Scientist: The target is the ribonuclease VapC from Actinomycetes.

Target sequence: MIVIVADTSALLASVDESHPAMEASRSVLEHAGLIVLSPLVLAEADHLLRRIAGAAVRQEFLDGIVEETRRGRVKLPEITGDVMAASRGVMRRYGALDLDLADAVNVVLASEFRTDAVLTFDRRDFRSIRPLTAHKTFRILPDDM

Starting minibinder: SLEEELARQKEYLAKGEALIAKLEAFGKENGEEAEAQDIIALHKFMAEHAPNAEELKIAYEELVHSVEDLVKEVEAQ

Predicted structure:
Amino acid sequence: MIVIVADTSALLASVDESHPAMEASRSVLEHAGLIVLSPLVLAEADHLLRRIAGAAVRQEFLDGIVEETRRGRVKLPEITGDVMAASRGVMRRYGALDLDLADAVNVVLASEFRTDAVLTFDRRDFRSIRPLTAHKTFRILPDDM
Amino acid sequence: SLEEELARQKEYLAKGEALIAKLEAFGKENGEEAEAQDIIALHKFMAEHAPNAEELKIAYEELVHSVEDLVKEVEAQ
């Protein structure tokens, strides 16, 4: 069973029939045993889907998240003050990357859920960041499949 | 052995606490309190989630690196 942290870009690709990485991203999501979905990522995905997709696609996406959460396959973790503070520490440590808060939160969540696997297209940032665990590098999916 | 593992865990925890105290003082003396707290928060998170001495060592090394960077930043002012 694989635990993955989902980032916005690859998550959106998984529901875009025209995206060249749609099949690969969907495959990662389908084979994951647990998908860690930051509420920050979920909100960003919802916002972007309002702009780039029809109402049916957006509704199906959100309904899917609700259903997978009920099944325990998607986890929407609590973003506590401690997670936020640690995330600010990540942003400071990697100041040259100018990380978005959502990216930094995903680094912290990967540590909390003991995984090196991130579903993302942000190869440059995640290749540069060292996991907070004993993992040597992040596994950037779907690329590292 | 288990005894060697626990001794290493205690060593890294103690080293981290000592360095945090120095960092807090440094931050206060140089007006870098917010920066020091960001560094401490990341370290505390890593140390709290570390299951063994290897990860406590990684948390300590991250703290050292971050403290060194802050000191260099302040000295460049």

All structures, and all verdicts on whether binding strengthens, weakens or holds, are computed rather than measured.

What does A41L/L42W/P51Q do to the binder in the first round?

Colleague: It is computed to be strongly unfavorable. In the starting binder, A41 on helix 2 rests against target A85, L42 against target G89, V90 and L132, and loop residue P51 against target R114. The variant cannot be placed reliably. Larger side chains may crowd the interface, but no single mutation can be blamed.

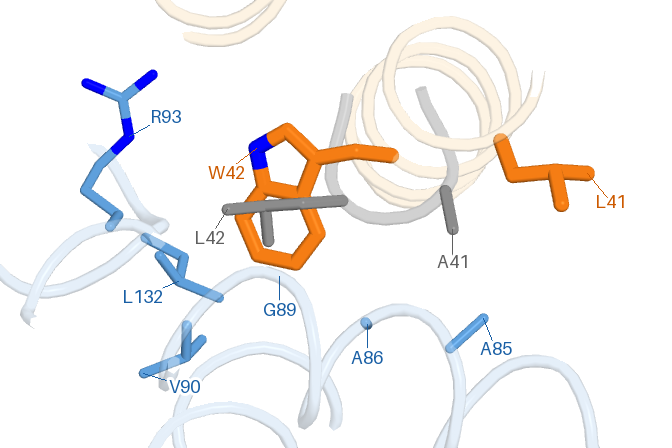
L42W and A41L near target A85, G89, V90 and L132, with old side chains gray, new ones orange and target residues blue. In every panel, a dashed line is a polar contact in that particular model; the discussion ignores those that don't recur across predictions.

Scientist: What about L2E/F45Y/H65E?

Colleague: That is computed to be favorable and becomes the running best. On helix 3, H65 only grazed target R93, whereas E65 forms salt bridges with target R93 and R130. Binder D69 also gains one with R93. Y45 keeps the phenylalanine's contacts with target A86 and V108, and position 2 stays off the interface. Charge pairing plausibly helps, though it isn't isolated here.

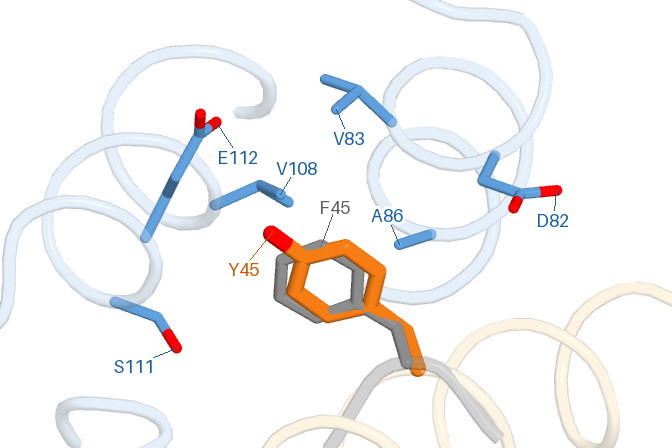
F45Y beside target A86, V108, S111 and E112.

Scientist: And E55T, on helix 3?

Colleague: The computed effect is strongly unfavorable. Binder E55 makes a salt bridge with target R114, lies against T133 and A134, and hydrogen-bonds to the A134 backbone. With threonine, no dependable binding arrangement emerges. It probably lacks the necessary reach and charge.

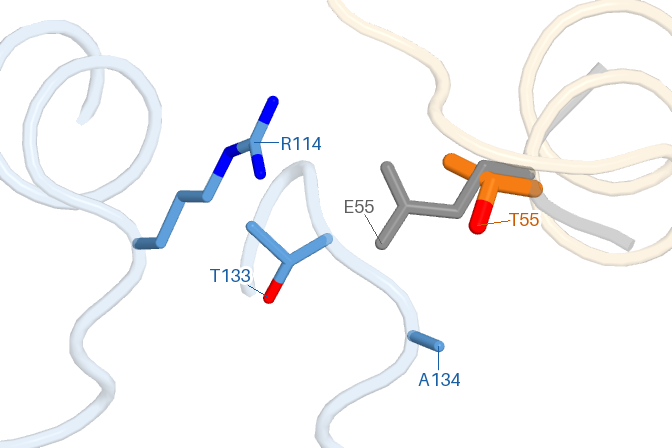
E55T with target R114, T133 and A134.

Scientist: How does E62M fare, further along that helix?

Colleague: It is computed to be favorable and joins the running best. The glutamate formed salt bridges with target R93 and R130. Methionine lies against both and also reaches target L132. The design improves despite losing the bridges from binder E65 to R130 and binder D69 to R93, suggesting that this spot prefers nonpolar contact with the leucine and the arginines' hydrocarbon stems.

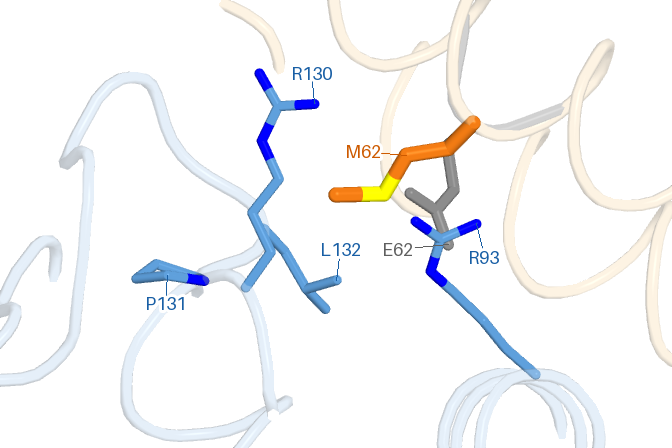
E62M among target R93, R130 and L132.

Scientist: What happens with E24K/A34E/N52D?

Colleague: It is computed to be roughly neutral, so it isn't kept. Binder positions 24 and 52 make no lasting target contact before or after, and E34 merely brushes target R92. Binder M62 gains a backbone hydrogen bond with target R93, without evident benefit.

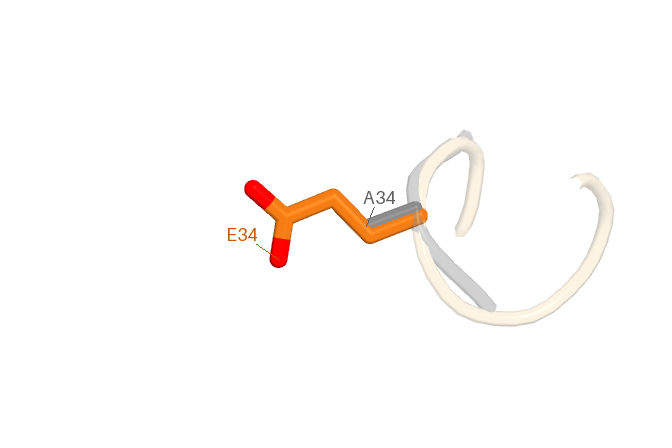
A34E, with no target residue near enough to draw.

Scientist: And K10E/I58L/M62D?

Colleague: That set is computed to be strongly unfavorable. Position 10 is off the interface, and L58 touches target A134 as isoleucine did. D62 trades methionine's nonpolar contacts for salt bridges with target R93 and R130. Binder E65 regains R130, while binder E54 loses A134. The extra charge pairs apparently cannot replace the lost packing.

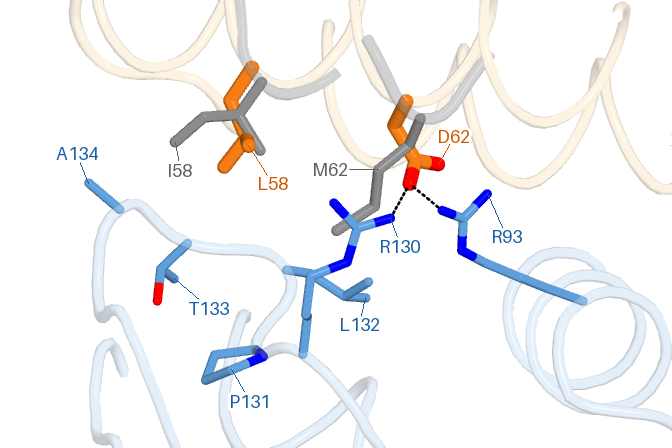
M62D and I58L near target R93, R130, L132 and A134.

Scientist: What comes of I39P/L42Y/E61R?

Colleague: A strongly unfavorable computed result, with no trustworthy model of the complex. Previously, I39 touched target R92, L42 nestled among target A86, G89, V90 and L132, and E61 skimmed target R130. Proline could disrupt helix 2, tyrosine could overfill the leucine's site, and arginine could repel R130.

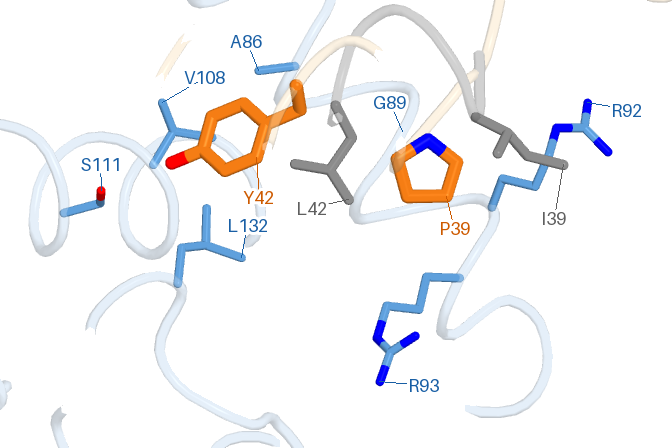
L42Y and I39P, laid onto the earlier design's pose, near target A86, G89, R92 and L132.

Scientist: How about E55N?

Colleague: It is computed to be strongly unfavorable. Asparagine keeps the hydrogen bond to the target's A134 backbone but loses the R114 salt bridge and the packing against T133 and A134. Binder E54 also loses A134, while E65 gains a bridge to target R130. As with threonine, the likely lesson is that glutamate's length and charge matter.

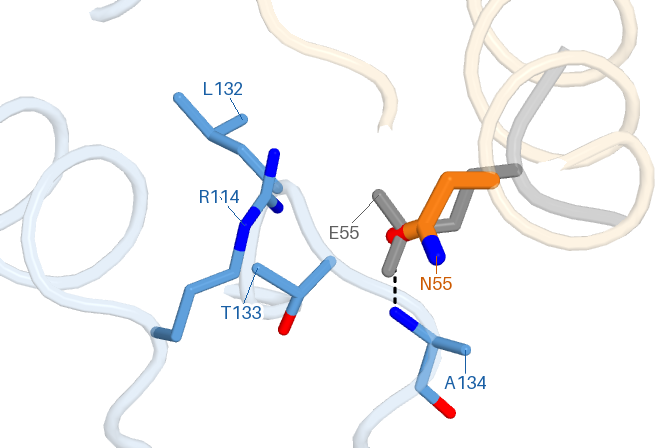
E55N beside target R114, T133 and A134.

Scientist: And next door, E54R?

Colleague: That mutation is computed to be unfavorable. Both side chains rest against target A134, so the contacts don't explain it. Reversing the charge near an arginine-rich target surface may be responsible.

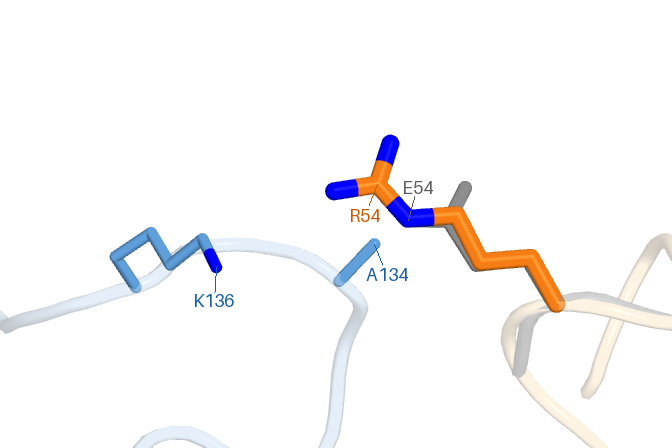
E54R with target A134 and K136.

Scientist: What does D38W/P51E/I58E give?

Colleague: The combination is computed to be unfavorable. W38 exchanges salt bridges with target R88 and R92 for packing against A85 and R88, and binder E35 picks up a bridge to R92. E51 keeps contact with target R114 and adds a salt bridge. E58 leaves target A134 to pair with R130, and binder E54 loses A134 too. Uncovering that alanine may outweigh the gains.

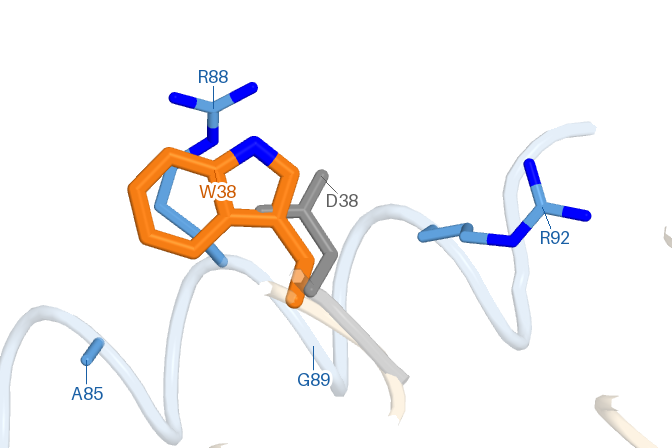
D38W near target A85, R88 and R92.

Scientist: And a round with E35D/M62R/E65S?

Colleague: Its computed outcome is strongly unfavorable. D35 adds a salt bridge with target R92, but S65 has only a hydrogen bond to target R93 where glutamate had a bridge. R62 hydrogen-bonds to the target's P131 backbone, yet loses R93 and L132 and puts positive charge beside R130. Repulsion and lost packing probably both contribute.

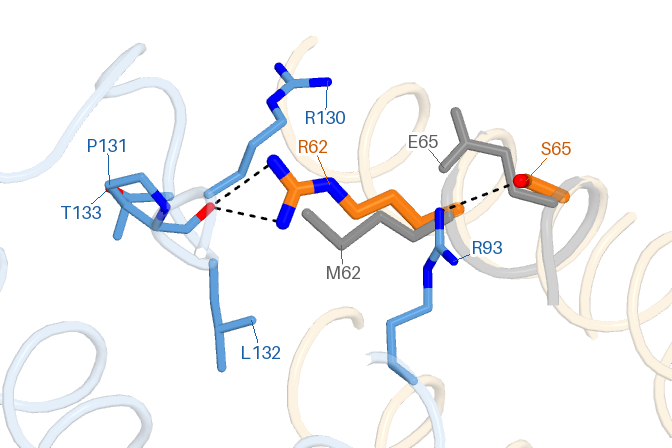
M62R and E65S among target R93, R130, P131 and L132.

Scientist: What about M62D/L63F/K72E?

Colleague: This is computed to be strongly unfavorable. Binder positions 63 and 72 have no steady target partner in either form. D62 bridges target R93 and R130 but misses L132, while binder E65 loses its R93 bridge and E54 its contact with target A134. Aspartate again looks a poor substitute, though F63 might also affect the fold.

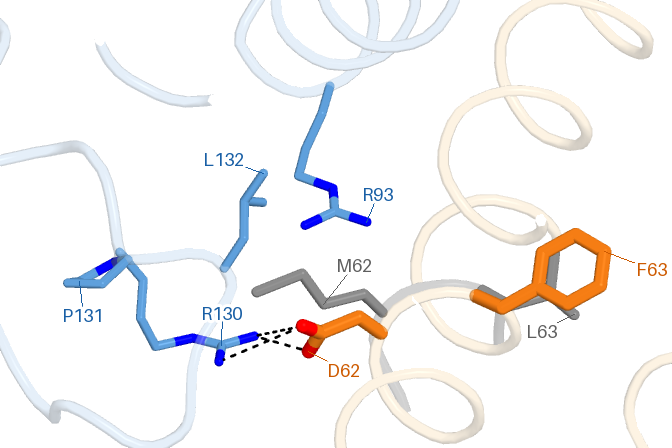
M62D and L63F near target R93, R130 and L132.

Scientist: And M62F alone?

Colleague: It is computed to be about neutral, so methionine stays. Phenylalanine touches the same target residues, R93, R130 and L132, which suggests that a sizeable nonpolar group matters more than its exact shape.

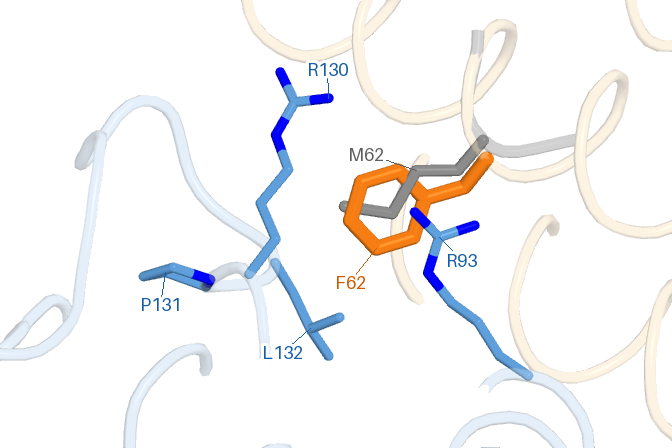
M62F beside target R93, R130 and L132.

Scientist: How does Y45F/M46T/I58L do?

Colleague: The three together are computed to be unfavorable. Each keeps its target partners: A86 and V108 for position 45, L132 for 46, and A134 for 58. Elsewhere, binder M62 loses target R130 and binder E54 loses A134, although D38 and H49 gain contacts with target R88 and R114, respectively. The fit may be subtly poorer, but the contacts identify no clear cause.

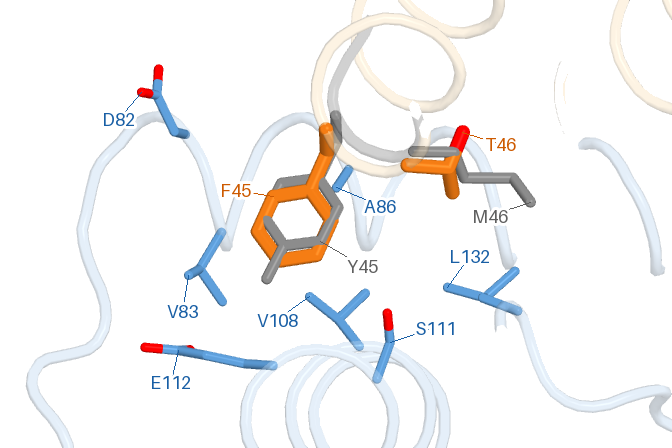
Y45F and M46T near target A86, V108 and L132.

Scientist: And L42M/E61M/S66L?

Colleague: Here the computed change is strongly unfavorable. M42 retains target A86, G89 and V90 but loses L132. M61 gives up a faint contact with target R130, and L66 settles against target R93, which serine hardly reached. Binder M62 also loses R130, and E54 loses target A134. Looser packing along that target loop is a plausible cause.

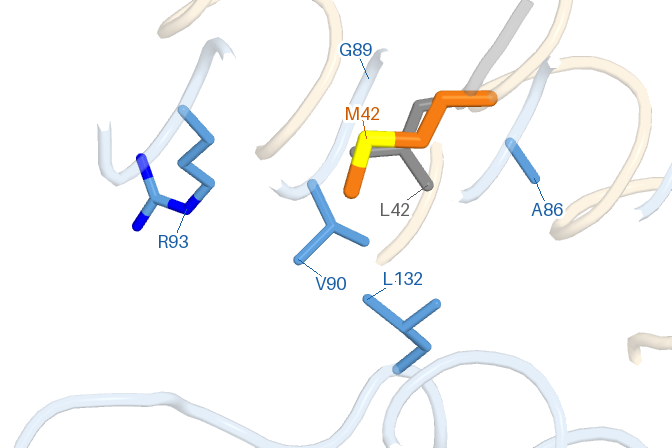
L42M among target A86, G89, V90 and L132.

Scientist: What follows from Y45V/E55W/E65Y?

Colleague: It is computed to be strongly unfavorable, and the binder's placement becomes uncertain. The mutations remove the ring that lay against target A86 and V108, along with the glutamates paired with target R114 and R93. Given the earlier single mutations, losing binder E55 could be enough.

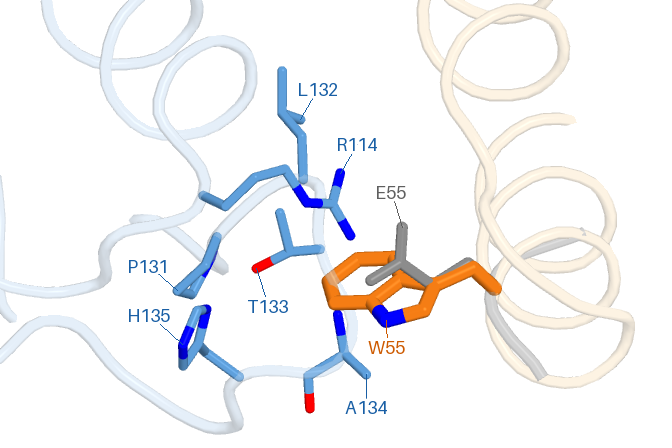
E55W, laid onto the earlier design's pose, near target R114, T133 and A134.

Scientist: And D38Y/H49R/N52D?

Colleague: That round is computed to be favorable and becomes the running best. Y38 lies against target R88, giving up aspartate's bridges to R88 and R92, while binder E35 and L70 gain a salt bridge and packing with R92, respectively. Position 49 still only grazes target R114, and 52 has no lasting contact. Binder P51 loses R114, but binder E48 no longer sits near the like-charged target D82. Reduced repulsion and new packing may both help, though no mutation can take sole credit.

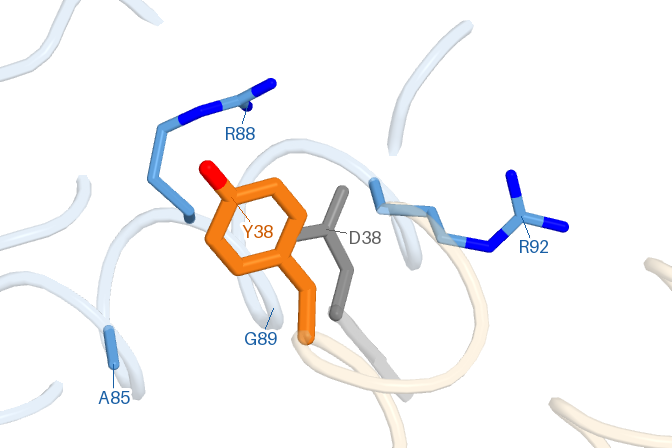
D38Y beside target A85, R88 and R92.

Scientist: Which design is best overall?

Colleague: The one carrying L2E/D38Y/F45Y/H49R/N52D/E62M/H65E. It is computed to be far more favorable than the start, with a confidently predicted interface.

Its sequence: SEEEELARQKEYLAKGEALIAKLEAFGKENGEEAEAQYIIALHKYMAERAPDAEELKIAYEMLVESVEDLVKEVEAQ

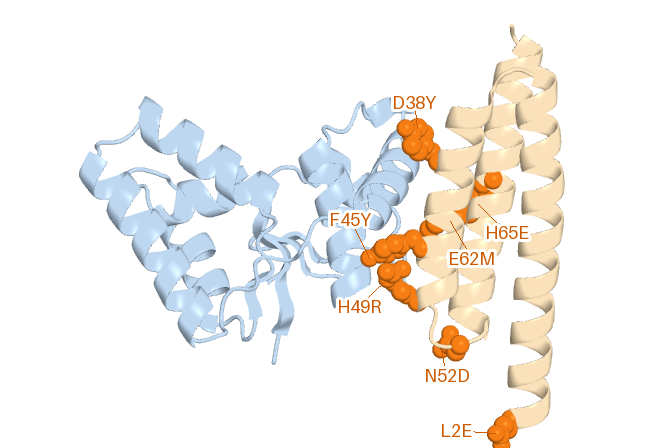
The whole final complex, with the target pale blue, the binder pale orange and side chains that differ from the start as orange spheres.

Scientist: So what does this target want from a binder?

Colleague: The predictions favor a nonpolar center with acidic edges. On binder helix 2, that means leucine at 42 against target G89, V90 and L132, an aromatic ring at 45 against A86 and V108, and methionine at 46 against L132. On helix 3, they favor isoleucine at 58 against target A134, and methionine or phenylalanine at 62 across R93, R130 and L132.

Around that center, they strongly favor keeping binder E55, which engages both target R114 and the A134 backbone. In the best model, binder E35 and E73 pair with target R92, E61 with R130 and E65 with R93, while Y38 covers R88, though these contributions aren't separated.

The predictions argue against charged residues at binder position 62, short neutral ones at 55 and arginine at 54. Replacing L42 or putting proline in helix 2 also looks risky, on evidence from combined mutations only. Even on this arginine-rich surface, they disfavor adding salt bridges at the expense of central packing.